The target is a protein from Sphingomonadales that contains a uracil-DNA glycosylase-like domain. Its site is built mostly from loops, which present aromatic and aliphatic side chains among histidines and small polar residues. Neighboring helices contribute several arginines.

Target sequence: MSDVLDNAEIYLSDIGLINRPGAVLYSSDETLTKGPVYLLGLNPGGSESSTLQDSIDASRRGNNAFLDEEWAPGGHILPKGQSTMQRRIKALCGEMGVATRSTPASNLAFTRSTGVATHPGYRGAVKLCEPVHKMFIEAIEPLFLMTFGHIEHFASGIEIISQESRSADHGKWQAHRGEASAFGFYVRFGNVPHLSVWGSDTREDVVRWSIEGLRA

The binder is a helical miniprotein of 66 residues that meets the site through its first and third helices.

Starting binder sequence: HVTEEEAQMNVAQYLQDEHGIEVLLTEDITERLSALFAKYQKETGKDADEVAGDVAEDMLEELRRE

All structures and changes in binding described here are computed, not measured. Each variant is made from, and compared with, the baseline, meaning the best design so far. Mutations are always in the binder.

E6Q/N10L alters helix 1, where Glu6 rests against target Pro73 and hydrogen-bonds to Thr84, and Asn10 lies against target Ser196. The modelled interaction gets much weaker. Both new side chains keep the packing, but Gln6 makes no hydrogen bonds to Thr84, and binder Asp49 loses its salt bridge to target Arg88. These polar losses may be responsible, though neither mutation can be singled out.

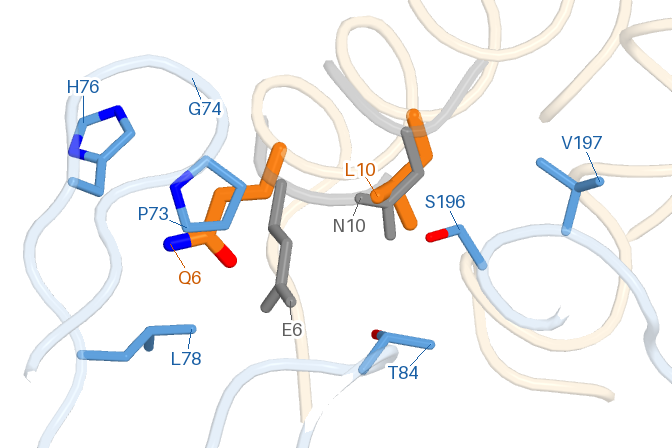
E6Q/N10L near target Pro73, Thr84 and Ser196, with old side chains gray, new ones orange and target residues blue. In every panel, a dashed line is a polar contact in that particular model; some don't hold up in repeat predictions, and the text doesn't count them.

E18L/G53N involves both contact helices. Glu18 hydrogen-bonds to target His150 and His153, while Gly53 pairs its backbone with that of target Val197. This variant scores far below the baseline. It cannot be placed reliably on the target, so no contacts are available to explain the result.

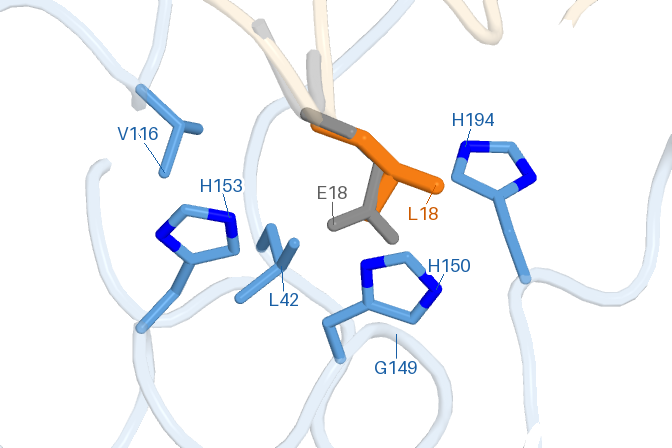
E18L, with the variant laid onto the earlier pose, near target Leu42, His150, His153 and His194.

Q13Y/A52F replaces Gln13, which grazes the target loop from Asn43 to Gly46, and Ala52, which sits against target Val197. The pair is predicted to bind much worse. Again no dependable binding geometry emerges, and one or both rings may simply be too bulky.

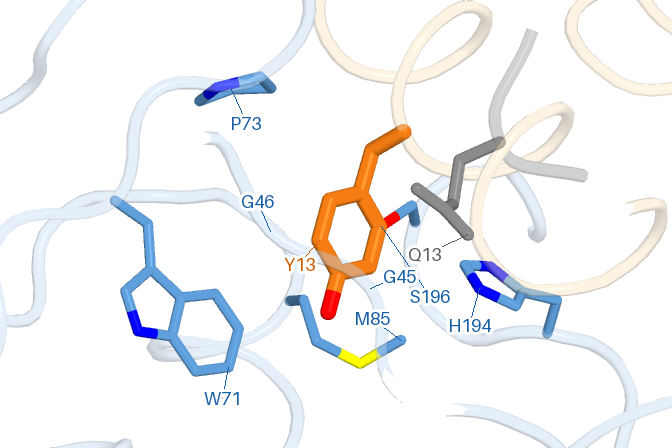
Q13Y among target Gly45, Trp71, Met85 and Ser196.

H19Y changes a helix 1 histidine that has no consistent contact with the target. The modelled interface improves, and H19Y enters the baseline. Tyr19 lies against target His153 and forms a main-chain hydrogen bond with Gly115. The binder also shifts: Met9 reaches target His76 and Leu78, and Asn10 bonds to target Thr84, while binder Glu6 and Asp17 give up some contacts. The gain probably reflects both the new packing and the repositioning.

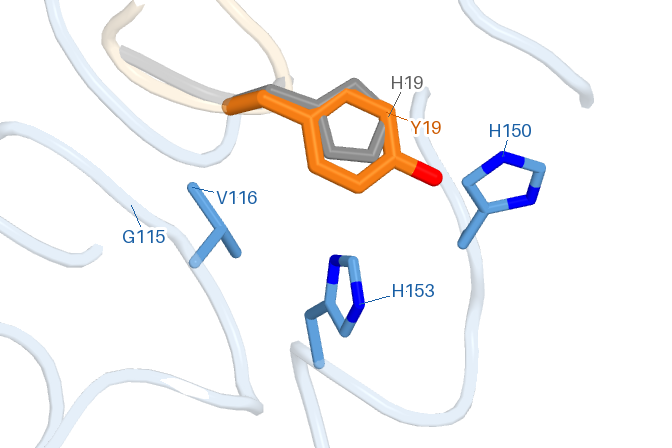
H19Y, with the old binder laid onto the new pose, near target Gly115 and His153.

V2I/E22A modifies two loop residues. Val2 brushes target Thr84, Arg87 and Arg88, and Glu22 sits near the similarly charged target Glu48. The variant outperforms the baseline in silico, and both mutations are carried forward. Ile2 only skims Arg87, and Ala22 has no lasting contact. Relief of charge repulsion is a plausible cause, although E22A is not tested alone.

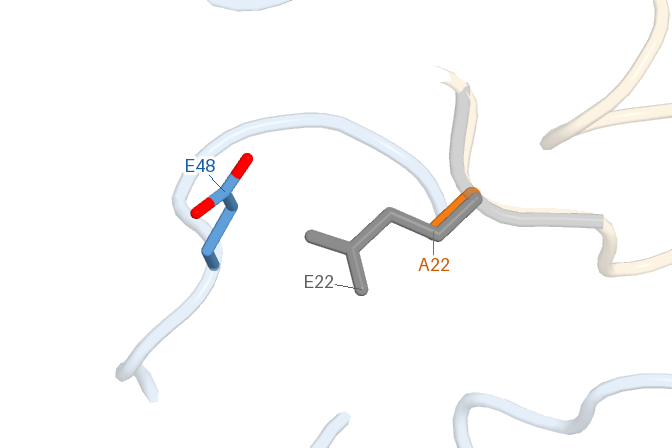
E22A beside target Glu48.

In this baseline, Gln13 nestles against target Trp71, Met85 and Ser196, and Tyr19 against target His153. With Q13H/Y19N, the modelled interface deteriorates sharply. His13 merely grazes target Gly45 and Gly46, Asn19 finds no regular partner, and the binder shifts so that Met9 leaves target His76 and Leu78. Lost packing along helix 1 is the likely cost.

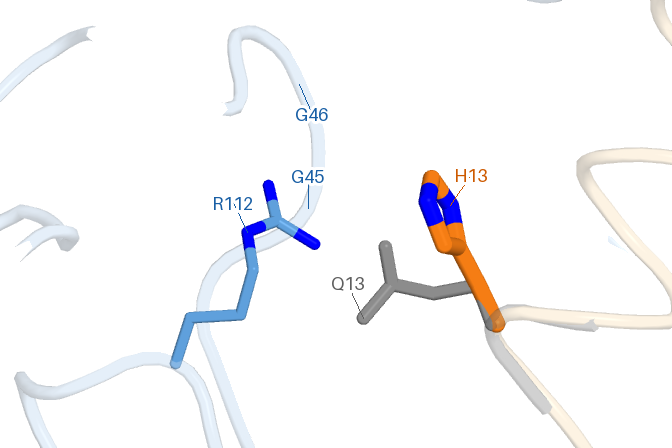
Q13H, with the old binder laid onto the new pose, near target Gly45, Gly46 and Arg112.

D49T replaces a helix 3 aspartate that forms a salt bridge with target Arg88 and touches Gly199. Predicted binding is worse. Thr49 makes only glancing contacts, presumably because a neutral side chain cannot stand in for a carboxylate opposite arginine.

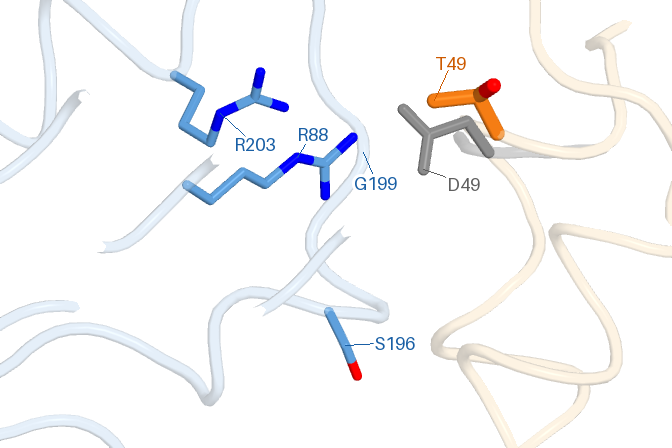
D49T near target Arg88, Gly199 and Arg203.

G53T adds a side chain where the glycine backbone now hydrogen-bonds to target His170. The modelled interaction gets weaker. Thr53 bonds to His170 and touches target Trp173 and Val197, but the backbone of binder Glu50 loses its own bond to His170. The added bulk may disturb the close approach of helix 3, so more contact need not mean a better fit.

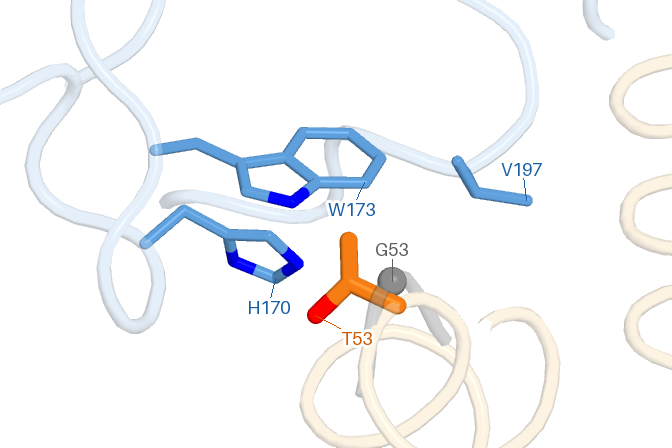
G53T among target His170, Trp173 and Val197.

N10Y/G53Y puts tyrosine at that same glycine and at Asn10, which hydrogen-bonds to target Thr84 and Ser196. The variant underperforms by a wide margin in silico. Tyr10 keeps most contacts but loses the bond to the Ser196 backbone. Tyr53 lies against target His170, Trp173, Pro193 and Val197, without the glycine's bond to His170. The extra aromatic surface apparently fails to repay the lost hydrogen bonds.

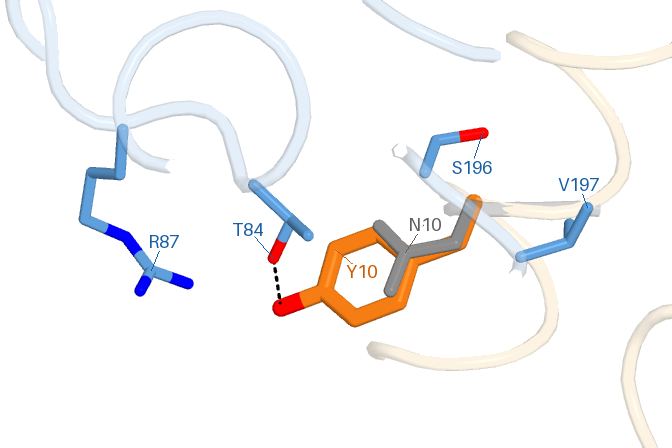
N10Y near target Thr84, Arg87 and Ser196.

E50D shortens Glu50, which bonds through its backbone to target His170 and lies near the negative charge of Asp201. Predicted binding is essentially unchanged, and the baseline stays. Asp50 keeps both the bond and the like-charged neighbor, which probably explains the tie.

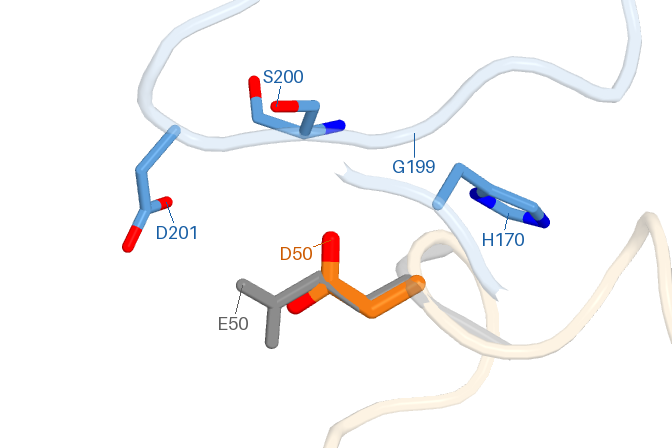
E50D near target His170 and Asp201.

N10D swaps an amide for a carboxylate at Asn10, the partner of target Thr84 and Ser196. It scores below the baseline. Asp10 retains every contact except the hydrogen bond to the Ser196 backbone, which Tyr10 also lacks. Asparagine's amide can donate a hydrogen bond where aspartate cannot, so a well-placed donor seems to matter here.

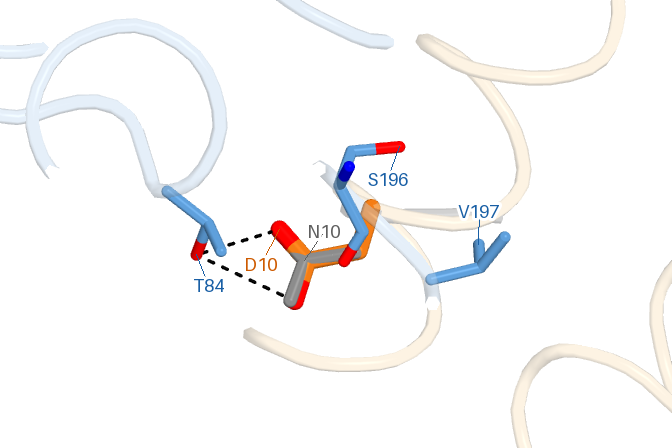
N10D beside target Thr84, Ser196 and Val197.

Q8M/E62Q changes Gln8 in helix 1 and Glu62 in helix 3, neither in regular contact with the target. The variant scores about level with the baseline and is not kept. The new residues likewise stay out of the interface, consistent with their lack of effect.

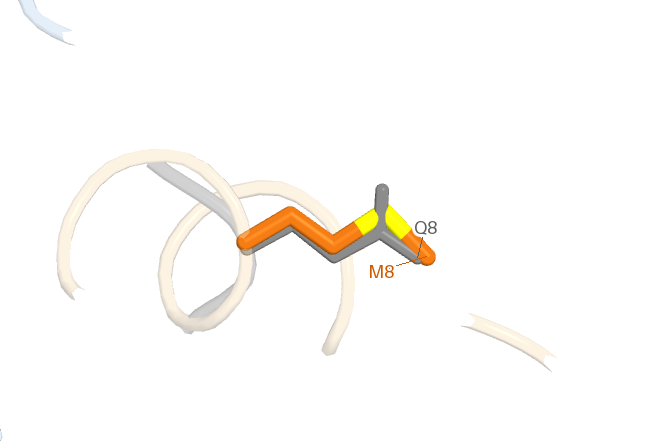
Q8M, with no target residue close enough to be drawn.

E18F replaces Glu18, which fits against target Leu42 and Gly149 and hydrogen-bonds to His153 and the His150 backbone. The modelled interaction becomes far weaker. Phe18 touches target Leu42, Phe148 and His194 and gains a main-chain bond to Val116, but both original hydrogen bonds vanish. Binder Gln13 and Tyr19 also lose packing. This position appears to need a polar acceptor, which would fit the result for E18L/G53N too.

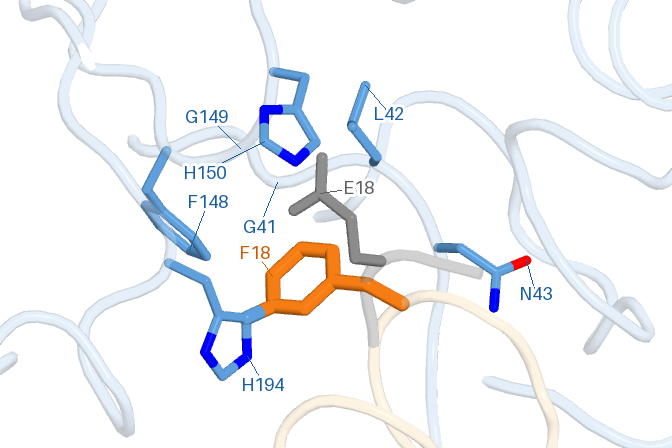
E18F among target Leu42, Phe148, His150 and His194.

L24W/R64N alters loop residue Leu24, which brushes target Gly74 and Gly75, and Arg64, which has no steady partner on the target. It is predicted to bind much worse. Neither new residue engages the target, yet binder Asn10, Gln13 and Asp49 each lose a contact. Local contacts do not explain so large a drop, and an indirect effect on the binder's shape is possible.

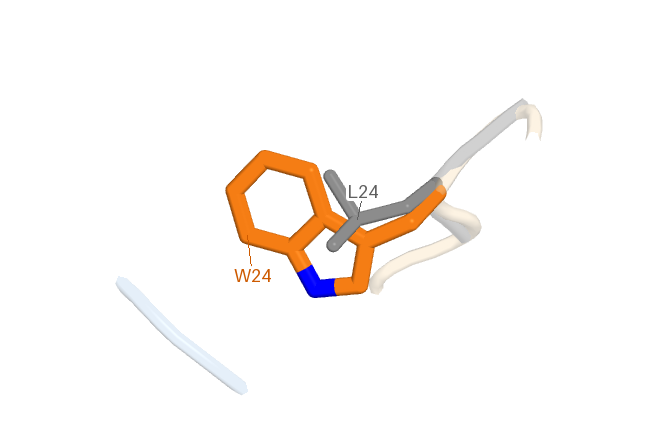
L24W, with the old binder laid onto the new pose and no target residue close enough to be drawn.

Y14A/E57L changes two residues that touch target Trp173. Tyr14 also contacts target His194 and Val197 and hydrogen-bonds to His150. The modelled interface deteriorates greatly. Leu57 still touches Trp173, but Ala14 reaches neither it nor His150, and binder Glu18 and Tyr19 lose their hold on target His153. The contacts suggest that the missing ring matters, though the two mutations are not separated.

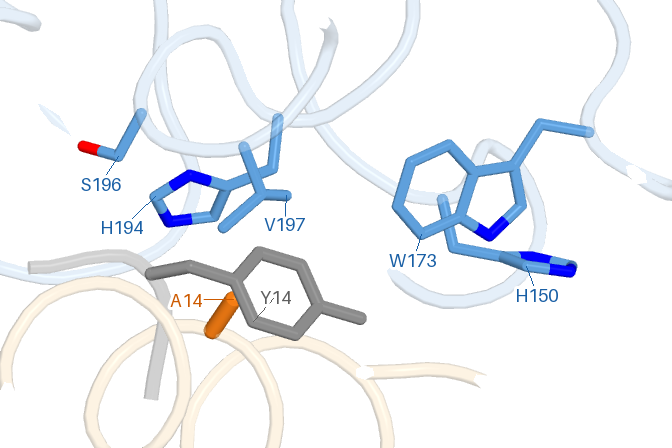
Y14A near target His150, Trp173, His194 and Val197.

Q13R puts a longer, positive side chain where Gln13 meets target Trp71, Met85 and Ser196. This variant falls far below the baseline in silico. Arg13 rests on target Gly45 instead, and binder Met9 and Asn10 lose packing. Like histidine before it, arginine seems unable to occupy the space that glutamine fills.

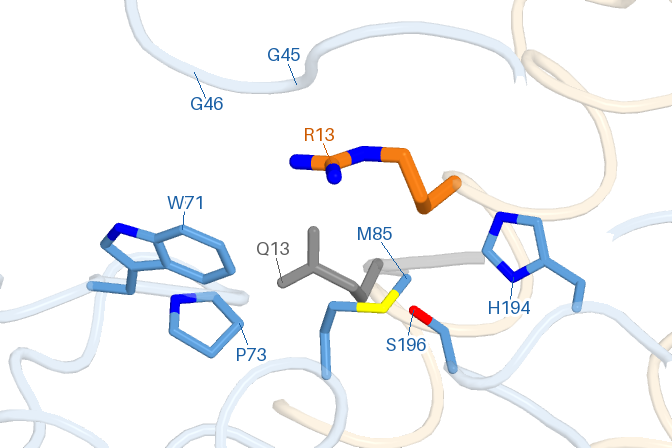
Q13R among target Gly45, Trp71, Met85 and Ser196.

D17E lengthens Asp17, which touches and hydrogen-bonds to target His194. The modelled interaction stays about as strong, and the baseline is retained. Glu17 preserves those contacts and adds others with target Asn43 and Gly45, while binder Gln13 loses contact with target Ser196. The gains and the loss may cancel.

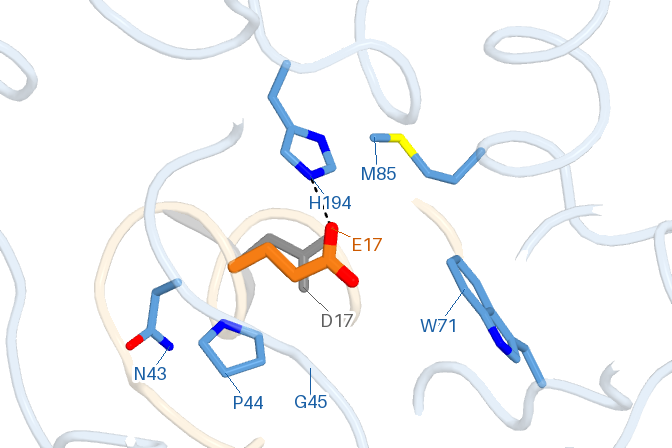
D17E near target Asn43, Gly45 and His194.

The best design overall is V2I/H19Y/E22A. It is predicted to bind far better than the starting binder, and its interface is modelled with confidence.

Final binder sequence: HITEEEAQMNVAQYLQDEYGIAVLLTEDITERLSALFAKYQKETGKDADEVAGDVAEDMLEELRRE

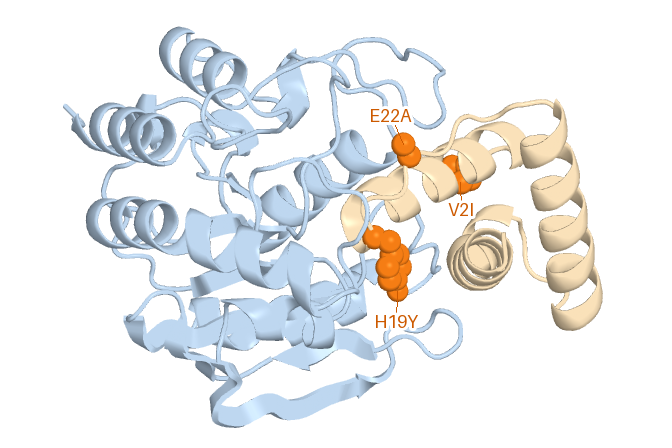
The final complex, with the target pale blue, the binder pale orange and the side chains changed by V2I/H19Y/E22A as orange spheres.

The predictions favor a binder whose first helix carries most of the interface, combining precise polar groups with aromatic packing. Position 10 suits an amide that bonds to target Thr84 and Ser196, position 13 a glutamine against target Trp71 and Met85, and position 18 a glutamate that bonds to target His150 and His153. Tyrosine is favored at 19, against target His153, and probably at 14, against target Trp173, His194 and Val197. Binder Met9 adds nonpolar contact with target Pro73, His76 and Leu78. On helix 3, the models prefer aspartate at 49, opposite target Arg88, and glycine at 53, beside target His170. Either acidic residue serves at 17 and 50.

The same predictions argue against added bulk at 53, arginine or probably a ring at 13, a hydrophobic residue at 18 and, more tentatively, a negative charge at 22 near target Glu48. At this site, larger side chains that displace existing hydrogen bonds are expected to weaken binding, even when they create new contacts.